Q: The target is a bacterial acetyltransferase: MPALGELRSLAWGGADDGARWAAVLPRSLTWVTAHDGARLVGFVNIAWDGGAHAFLLDTTVHPDWQRRGVGTQLVQAGIRATREHAGVEWLHVDFETHLTAFYAACGFTPTAAGLLRLHP

The starting nanobody, numbered sequentially along its chain: QVQLQESGGGLVQPGGSLRLSCAASGFTFGMIRSSWVRQAPGEGREWVSSIDHRTGTAYYADSVKGRFTIARDNVKNTLYLLMDSLKSDDTAVYYCARYSLRDNVIRISWGQGTQVTVSS

Modelled complex:
Amino acid sequence: MPALGELRSLAWGGADDGARWAAVLPRSLTWVTAHDGARLVGFVNIAWDGGAHAFLLDTTVHPDWQRRGVGTQLVQAGIRATREHAGVEWLHVDFETHLTAFYAACGFTPTAAGLLRLHP
Amino acid sequence: QVQLQESGGGLVQPGGSLRLSCAASGFTFGMIRSSWVRQAPGEGREWVSSIDHRTGTAYYADSVKGRFTIARDNVKNTLYLLMDSLKSDDTAVYYCARYSLRDNVIRISWGQGTQVTVSS
Repeated sequence: MPALGELRSLAWGGADDGARWAAVLPRSLTWVTAHDGARLVGFVNIAWDGGAHAFLLDTTVHPDWQRRGVGTQLVQAGIRATREHAGVEWLHVDFETHLTAFYAACGFTPTAAGLLRLHP
Repeated sequence: QVQLQESGGGLVQPGGSLRLSCAASGFTFGMIRSSWVRQAPGEGREWVSSIDHRTGTAYYADSVKGRFTIARDNVKNTLYLLMDSLKSDDTAVYYCARYSLRDNVIRISWGQGTQVTVSS
């Protein structure tokens, strides 16, 4: 996914991680993309291990599209797509504090979460 | 392929009203949401209002709540933005956007924009 690596570099900074996504996406439950014409402008990944829990990860919107509702549409489409999978009971998301209102509007209920950095 | 055409903009005094229209033609399968977005001179695009096609639920930016109303006419394939109590801060080009979803791919269609100028 060369276009995905470019999108993520523009949205989050850092090196183009497109080659990494070739290994990730085949293991995902599903994912959603958003396009304006041929241009990839949004992405969200739904991670899963075959059990009852799925994780909405890596929501990414091109900086020039961030104030146009693309993020909300990605998350709502991801929720819909996840509901189509039998056996998945919970969809999880973690987010930075400034995004609290955004995810609450999408229907997520806050709960405690933890992050441990494995390689300082 | 959907084509969108806005109309109804113009020059109005503060406190005045306008009705914007966005006519859709072409293929409209998979429409999930429609939005109004505006762009003031020298600024990025700002989300104004959306309507969910499945539920009919309308959403508004805080800056326009109580003054603007989004509506649709599914027979005419037309989206409306009724703007009351207009302020100088509402001066912008207003675009309609339509989001369609098929096979986990969101496609965004935009109109050409219509100018709204609120001037004393």

A: All structures and outcomes here are predictions from a structural model, plausible but not verified by measurement.

Q: Binder N104 hydrogen-bonds to the target's T30 and the backbone of W31, rests against V32, and pairs backbones with T33. Tell me if N104S compromises binding.

A: Yes, predicted binding is compromised, and the starting design remains the running best. No reliable bound arrangement emerges. Serine may be too short to make asparagine's side-chain hydrogen bonds to this target strand.

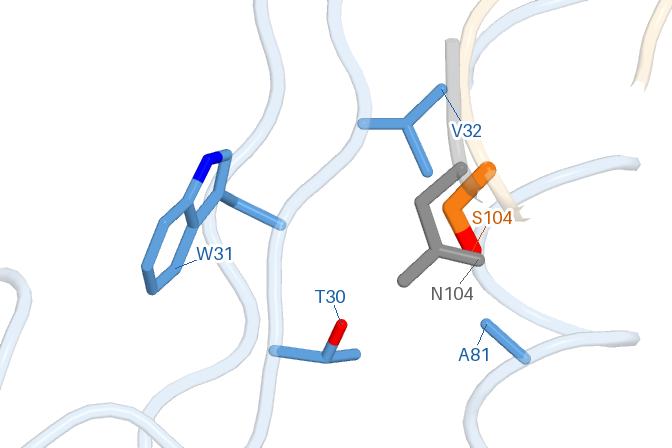
N104S near target T30, W31 and V32, with the old side chain gray, the new one orange and target residues blue. Here and below, any dashes link polar atoms that lie close in one sampled model; the text counts only contacts that most of the models share.

Q: Binder Y99 hydrogen-bonds to the backbone of target R68 and lies against V70 and Q73. After Y99M, how well does this binder bind?

A: Probably better than before, so this becomes the running best. Methionine gives up the hydrogen bond but touches target G69, V70 and Q73, while binder W47 gains contact with target R68. A flexible, nonpolar chain may fit the start of this helix better than a ring.

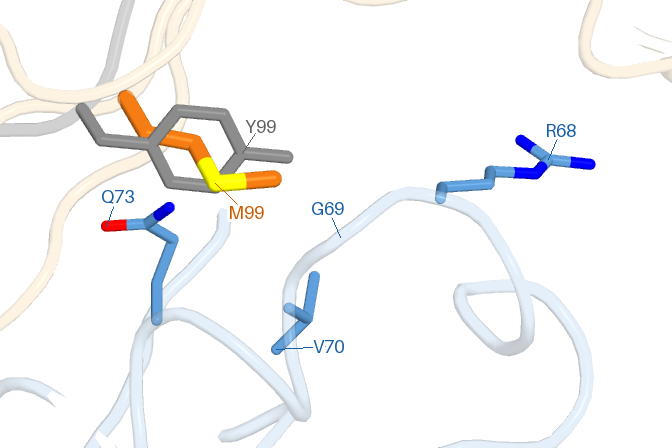
Y99M beside target R68, G69, V70 and Q73.

Q: Binder I108 makes a backbone hydrogen bond with target H35. Does I108Q bring about stronger binding than that of the running best?

A: No, predicted binding weakens sharply, and I108 stays. The binder cannot be placed with confidence. Glutamine offers the same backbone groups, so the likely problem is its more polar, differently shaped side chain.

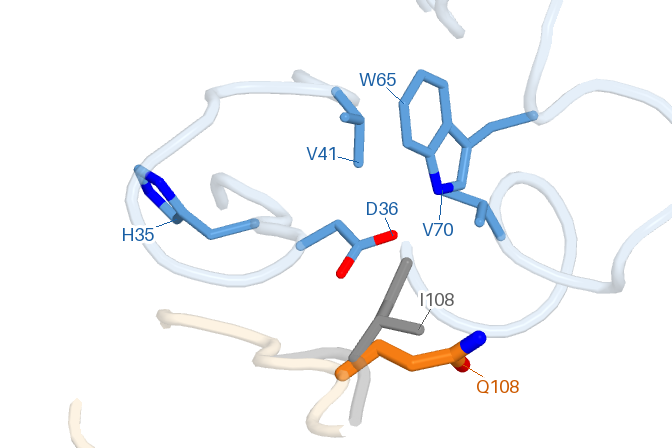
I108Q with target H35, D36, V41, W65 and V70.

Q: Binder I106 nestles among target V32, A34, Q73 and L74 and pairs backbones with T33 and H35. Binder R107 only grazes target H35 and G37. How does I106P/R107K look for binding?

A: Very poor; modelled binding deteriorates greatly, with no dependable pose, and neither edit is kept. Proline lacks the backbone NH used in strand pairing, which makes it the natural suspect, though this design does not separate the edits.

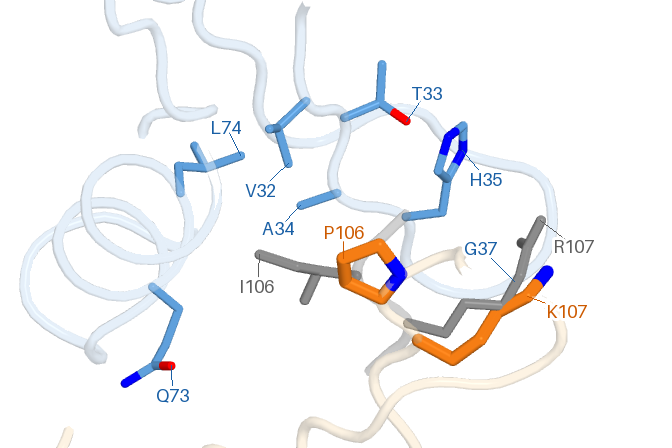
I106P/R107K laid onto the earlier design's pose, near target V32, T33, A34, H35 and G37.

Q: Which direction does binding move with I106F alone, at that same spot between the target's strand and helix?

A: Steeply downward, by prediction, so I106 stays. No convincing complex forms. Phenylalanine is hydrophobic and can still pair its backbone, so its ring is probably the wrong size or shape for the space.

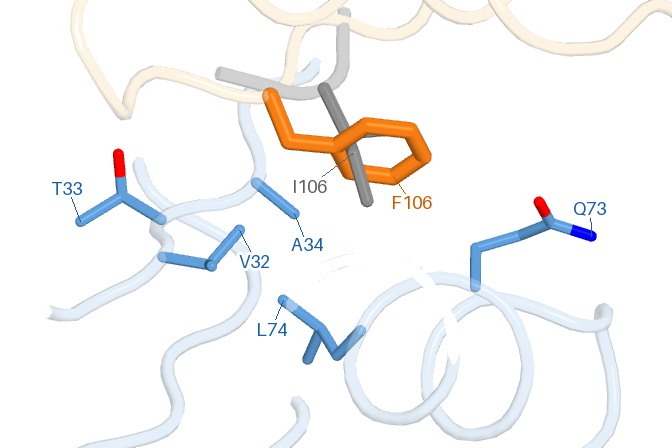
I106F among target V32, T33, A34, Q73 and L74.

Q: In CDR2, binder R54 sits near the like charge of target R80, while binder A58 makes no lasting target contact. Tell me if R54D/A58L compromises binding.

A: It doesn't; it is predicted to strengthen it, and both edits enter the running best. D54 forms a salt bridge with target R80, which binder L101 now also touches. L58 has no steady partner on the target. Turning repulsion into attraction is a plausible explanation, although neither edit is tested alone.

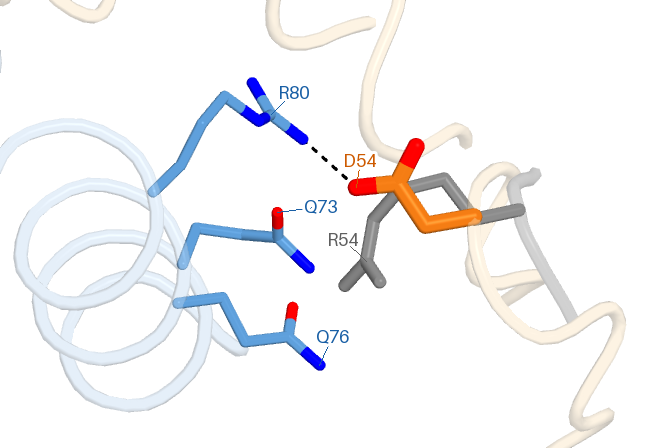
R54D with target Q73, Q76 and R80.

Q: Binder L101 leans on A77 and R80 of the target helix. After L101W, how well does this binder bind?

A: Probably far less well than before, so L101 stays. Tryptophan keeps target A77 but loses R80, and binder N104 comes away from target V32. The bulky double ring may push this part of CDR3 out of position.

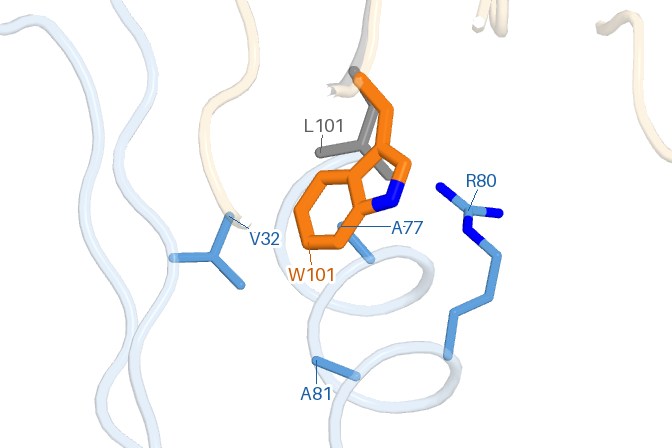
L101W near target V32, A77, R80 and A81.

Q: Binder M99 touches target V70 and Q73, and binder I106 sits among target V32, A34, Q73 and L74. Does M99R/I106L bring about stronger binding than that of the running best?

A: No, computed binding weakens greatly, and both edits are dropped. There is no trustworthy pose to inspect. Arginine brings charge to a partly nonpolar patch, and leucine branches at a different point from isoleucine; either or both could be responsible.

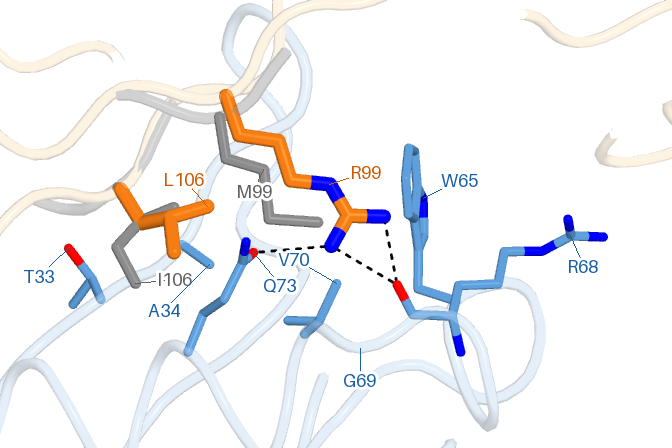
M99R/I106L with target T33, A34, R68, V70 and Q73.

Q: Binder I108 now touches target D36 as well as pairing with H35. How does I108Y look for binding?

A: Poor; predicted binding deteriorates severely, and the edit is discarded. Tyrosine retains those contacts and reaches target W65 and V70, but binder R33 loses target G69 and binder L101 loses target R80. Accommodating the ring may shift the binder, so that local gains cost contacts elsewhere.

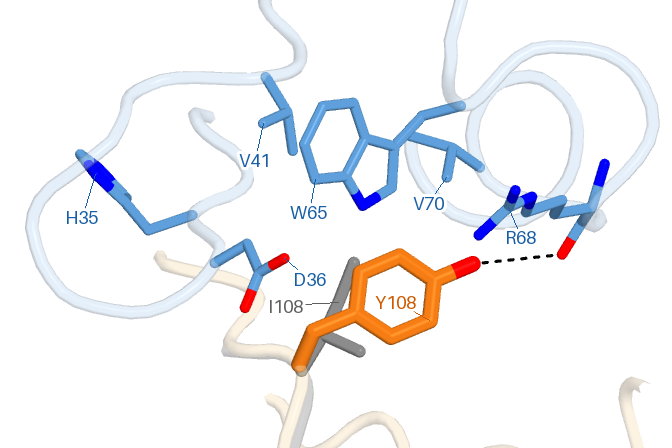
I108Y beside target H35, D36, W65 and V70.

Q: Which direction does binding move with M99L, replacing the binder methionine that lies against target V70 and Q73?

A: Downward in the prediction, so M99 stays. Leucine touches target Q73 but not V70. Binder R45 moves against the like-charged target R68, and binder L101 loses target R80. The shorter, branched leucine seems unable to match methionine's reach.

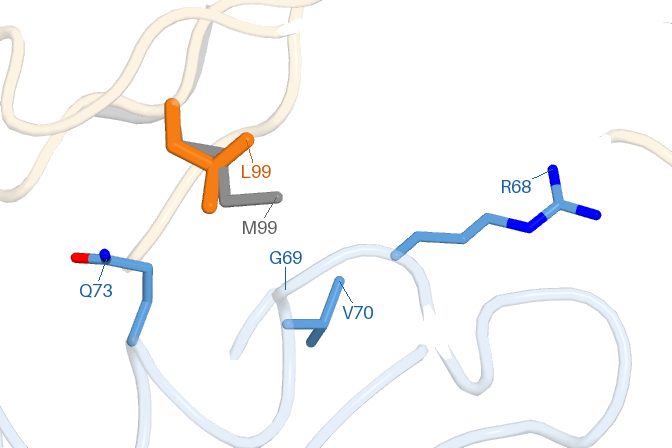
M99L near target R68, G69, V70 and Q73.

Q: Binder I32, in CDR1, rests on target Q73, while binder R107 skims target H35 and G37. Tell me if I32S/R107L compromises binding.

A: Yes, binding is expected to suffer badly, and neither edit is kept. S32 makes no stable target contact, and L107 only brushes target H35. Binder M99 gains target G69, but binder L101 loses target R80. Losing isoleucine's support against the helix may be the cause, though R107L could contribute.

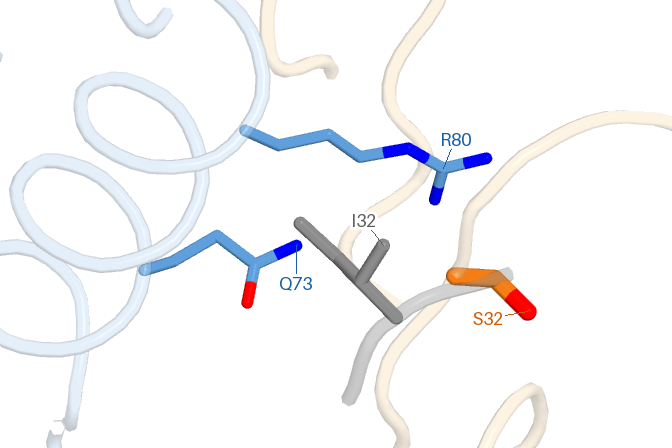
I32S with target Q73 and R80.

Q: The running best now carries R54D/A58L, and its I108 contacts target H35 and D36. After I108Q in this setting, how well does the binder bind?

A: Probably much less well than before, so I108 stays again. This time a pose emerges, with the backbone bond to target H35 intact but the packing against D36 gone. Together with the tyrosine result, this suggests a need for a compact, nonpolar side chain.

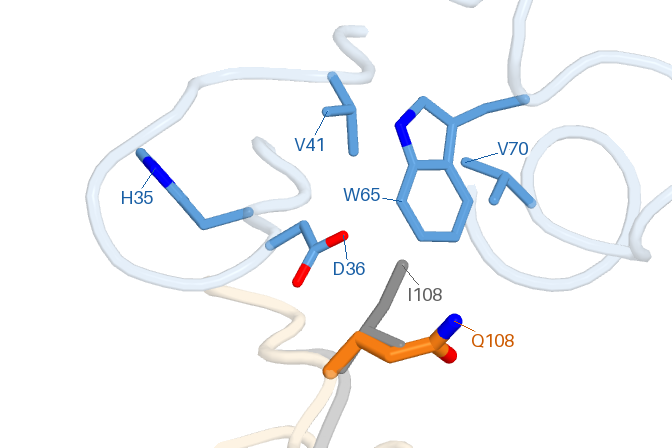
I108Q near target H35, D36, V41, W65 and V70.

Q: Returning to binder L101, against target A77 and R80, does L101Y bring about stronger binding than that of the running best?

A: No; predicted binding roughly matches the running best, which keeps L101. Tyrosine touches both target A77 and R80, although binder N104 loses target V32. Tryptophan also costs that V32 contact, so holding on to R80 may be why tyrosine is tolerated.

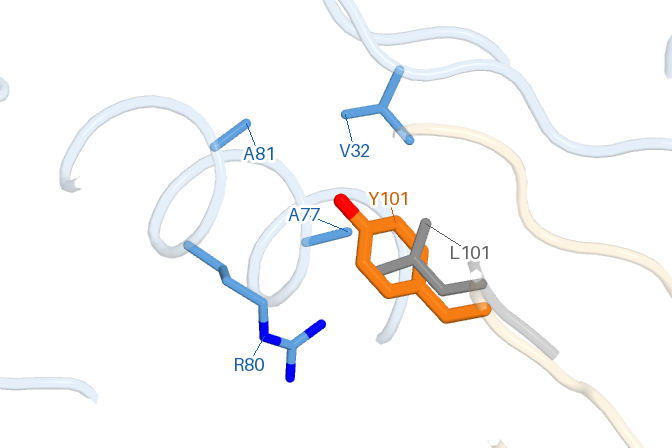
L101Y beside target V32, A77, R80 and A81.

Q: Binder N104 hydrogen-bonds along the target strand at T30, W31 and T33, and binder I106 fits between that strand and the helix. How does N104M/I106F look for binding?

A: Very poor; modelled binding falls steeply, and both edits are rejected. The binder finds no well-defined placement. I106F is already very damaging alone in an earlier design, so the effect of N104M is unclear, though methionine cannot reproduce asparagine's side-chain hydrogen bonds.

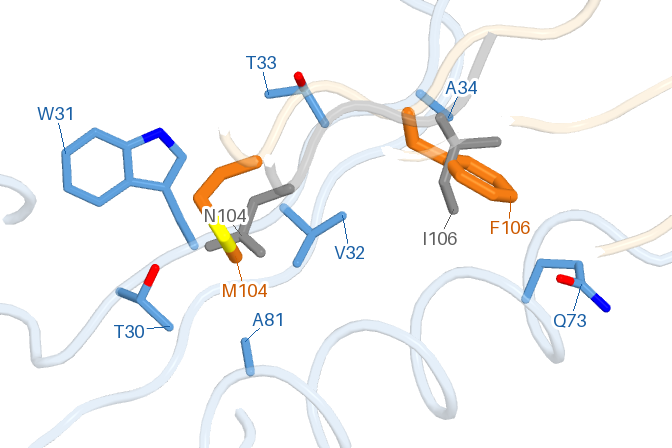
N104M/I106F with target T30, W31, V32, T33, A34 and Q73.

Q: Binder D52, in CDR2, hydrogen-bonds to target Q73. Which direction does binding move with D52N?

A: Upward, as computed, and this becomes the running best. N52 bonds to both target Q73 and Q76. Binder R33 and the backbone of binder I32 also gain hydrogen bonds to Q73, while binder N104 loses its bond to target W31. Unlike aspartate, asparagine can donate as well as accept hydrogen bonds, which probably suits these glutamines.

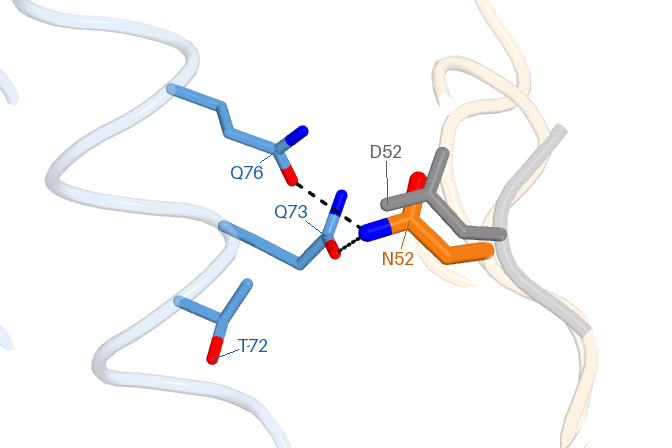
D52N beside target T72, Q73 and Q76.

Q: Binder R33 lies against target G69 and Q73 and hydrogen-bonds to the latter, while binder M99 touches target V70 and Q73. After R33F/M99W, how well does this binder bind?

A: Probably less well than before, so neither edit is kept. F33 preserves the packing without the hydrogen bond. W99 touches target W65 and V70 but leaves Q73, and binder W110 also reaches W65. Binder I32 and N52 lose their hydrogen bonds to target Q73. The added aromatic contact apparently fails to replace that polar network, though the blame cannot be assigned to one edit.

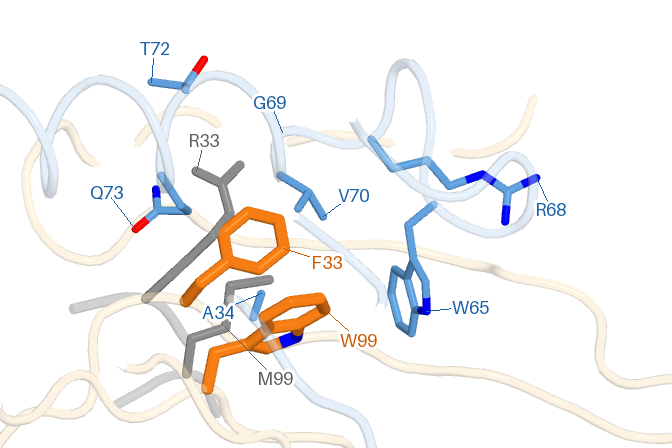
R33F/M99W among target W65, G69, V70 and Q73.

Q: Which design is best overall?

A: The one carrying D52N/R54D/A58L/Y99M, which has a confidently modelled interface and is predicted to bind far better than the start: QVQLQESGGGLVQPGGSLRLSCAASGFTFGMIRSSWVRQAPGEGREWVSSINHDTGTLYYADSVKGRFTIARDNVKNTLYLLMDSLKSDDTAVYYCARMSLRDNVIRISWGQGTQVTVSS

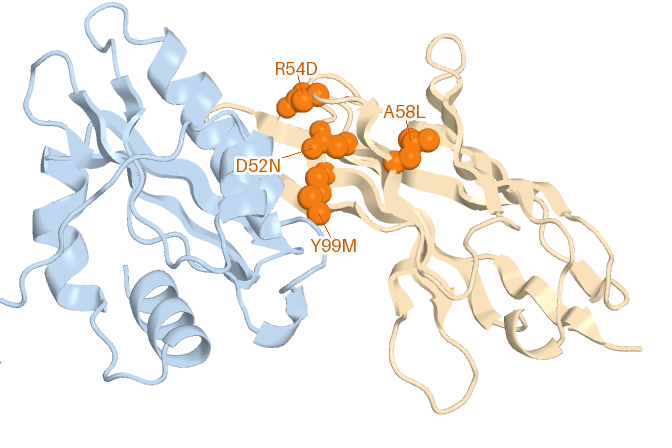
The whole final complex, with the target pale blue, the binder pale orange and side chains that differ from the start as orange spheres.

Q: What does this target want from a binder?

A: The predictions favor a CDR3 that pairs its backbone with the target strand at T33 and H35, through binder positions 104, 106 and 108. Asparagine at 104 adds a hydrogen bond to target T30, and compact, nonpolar isoleucine suits both 106 and 108. Nearby, binder W110 hydrogen-bonds to target D36, though no edit tests it.

Along the target helix, they favor flexible methionine at binder 99 to reach target V70 and Q73, and leucine or tyrosine at binder 101 to cover target A77 and R80. Target Q73 is best served by hydrogen bonds from binder N52, R33 and the I32 backbone. An acidic residue at binder 54 appears to suit target R80, although that edit arrives together with A58L.

They argue against proline or a ring at binder 106, glutamine or tyrosine at 108, serine at 104, leucine at 99 and tryptophan at 101. Above all, they discourage extra bulk that gains contacts in one place while pulling the binder away from target Q73 or R80.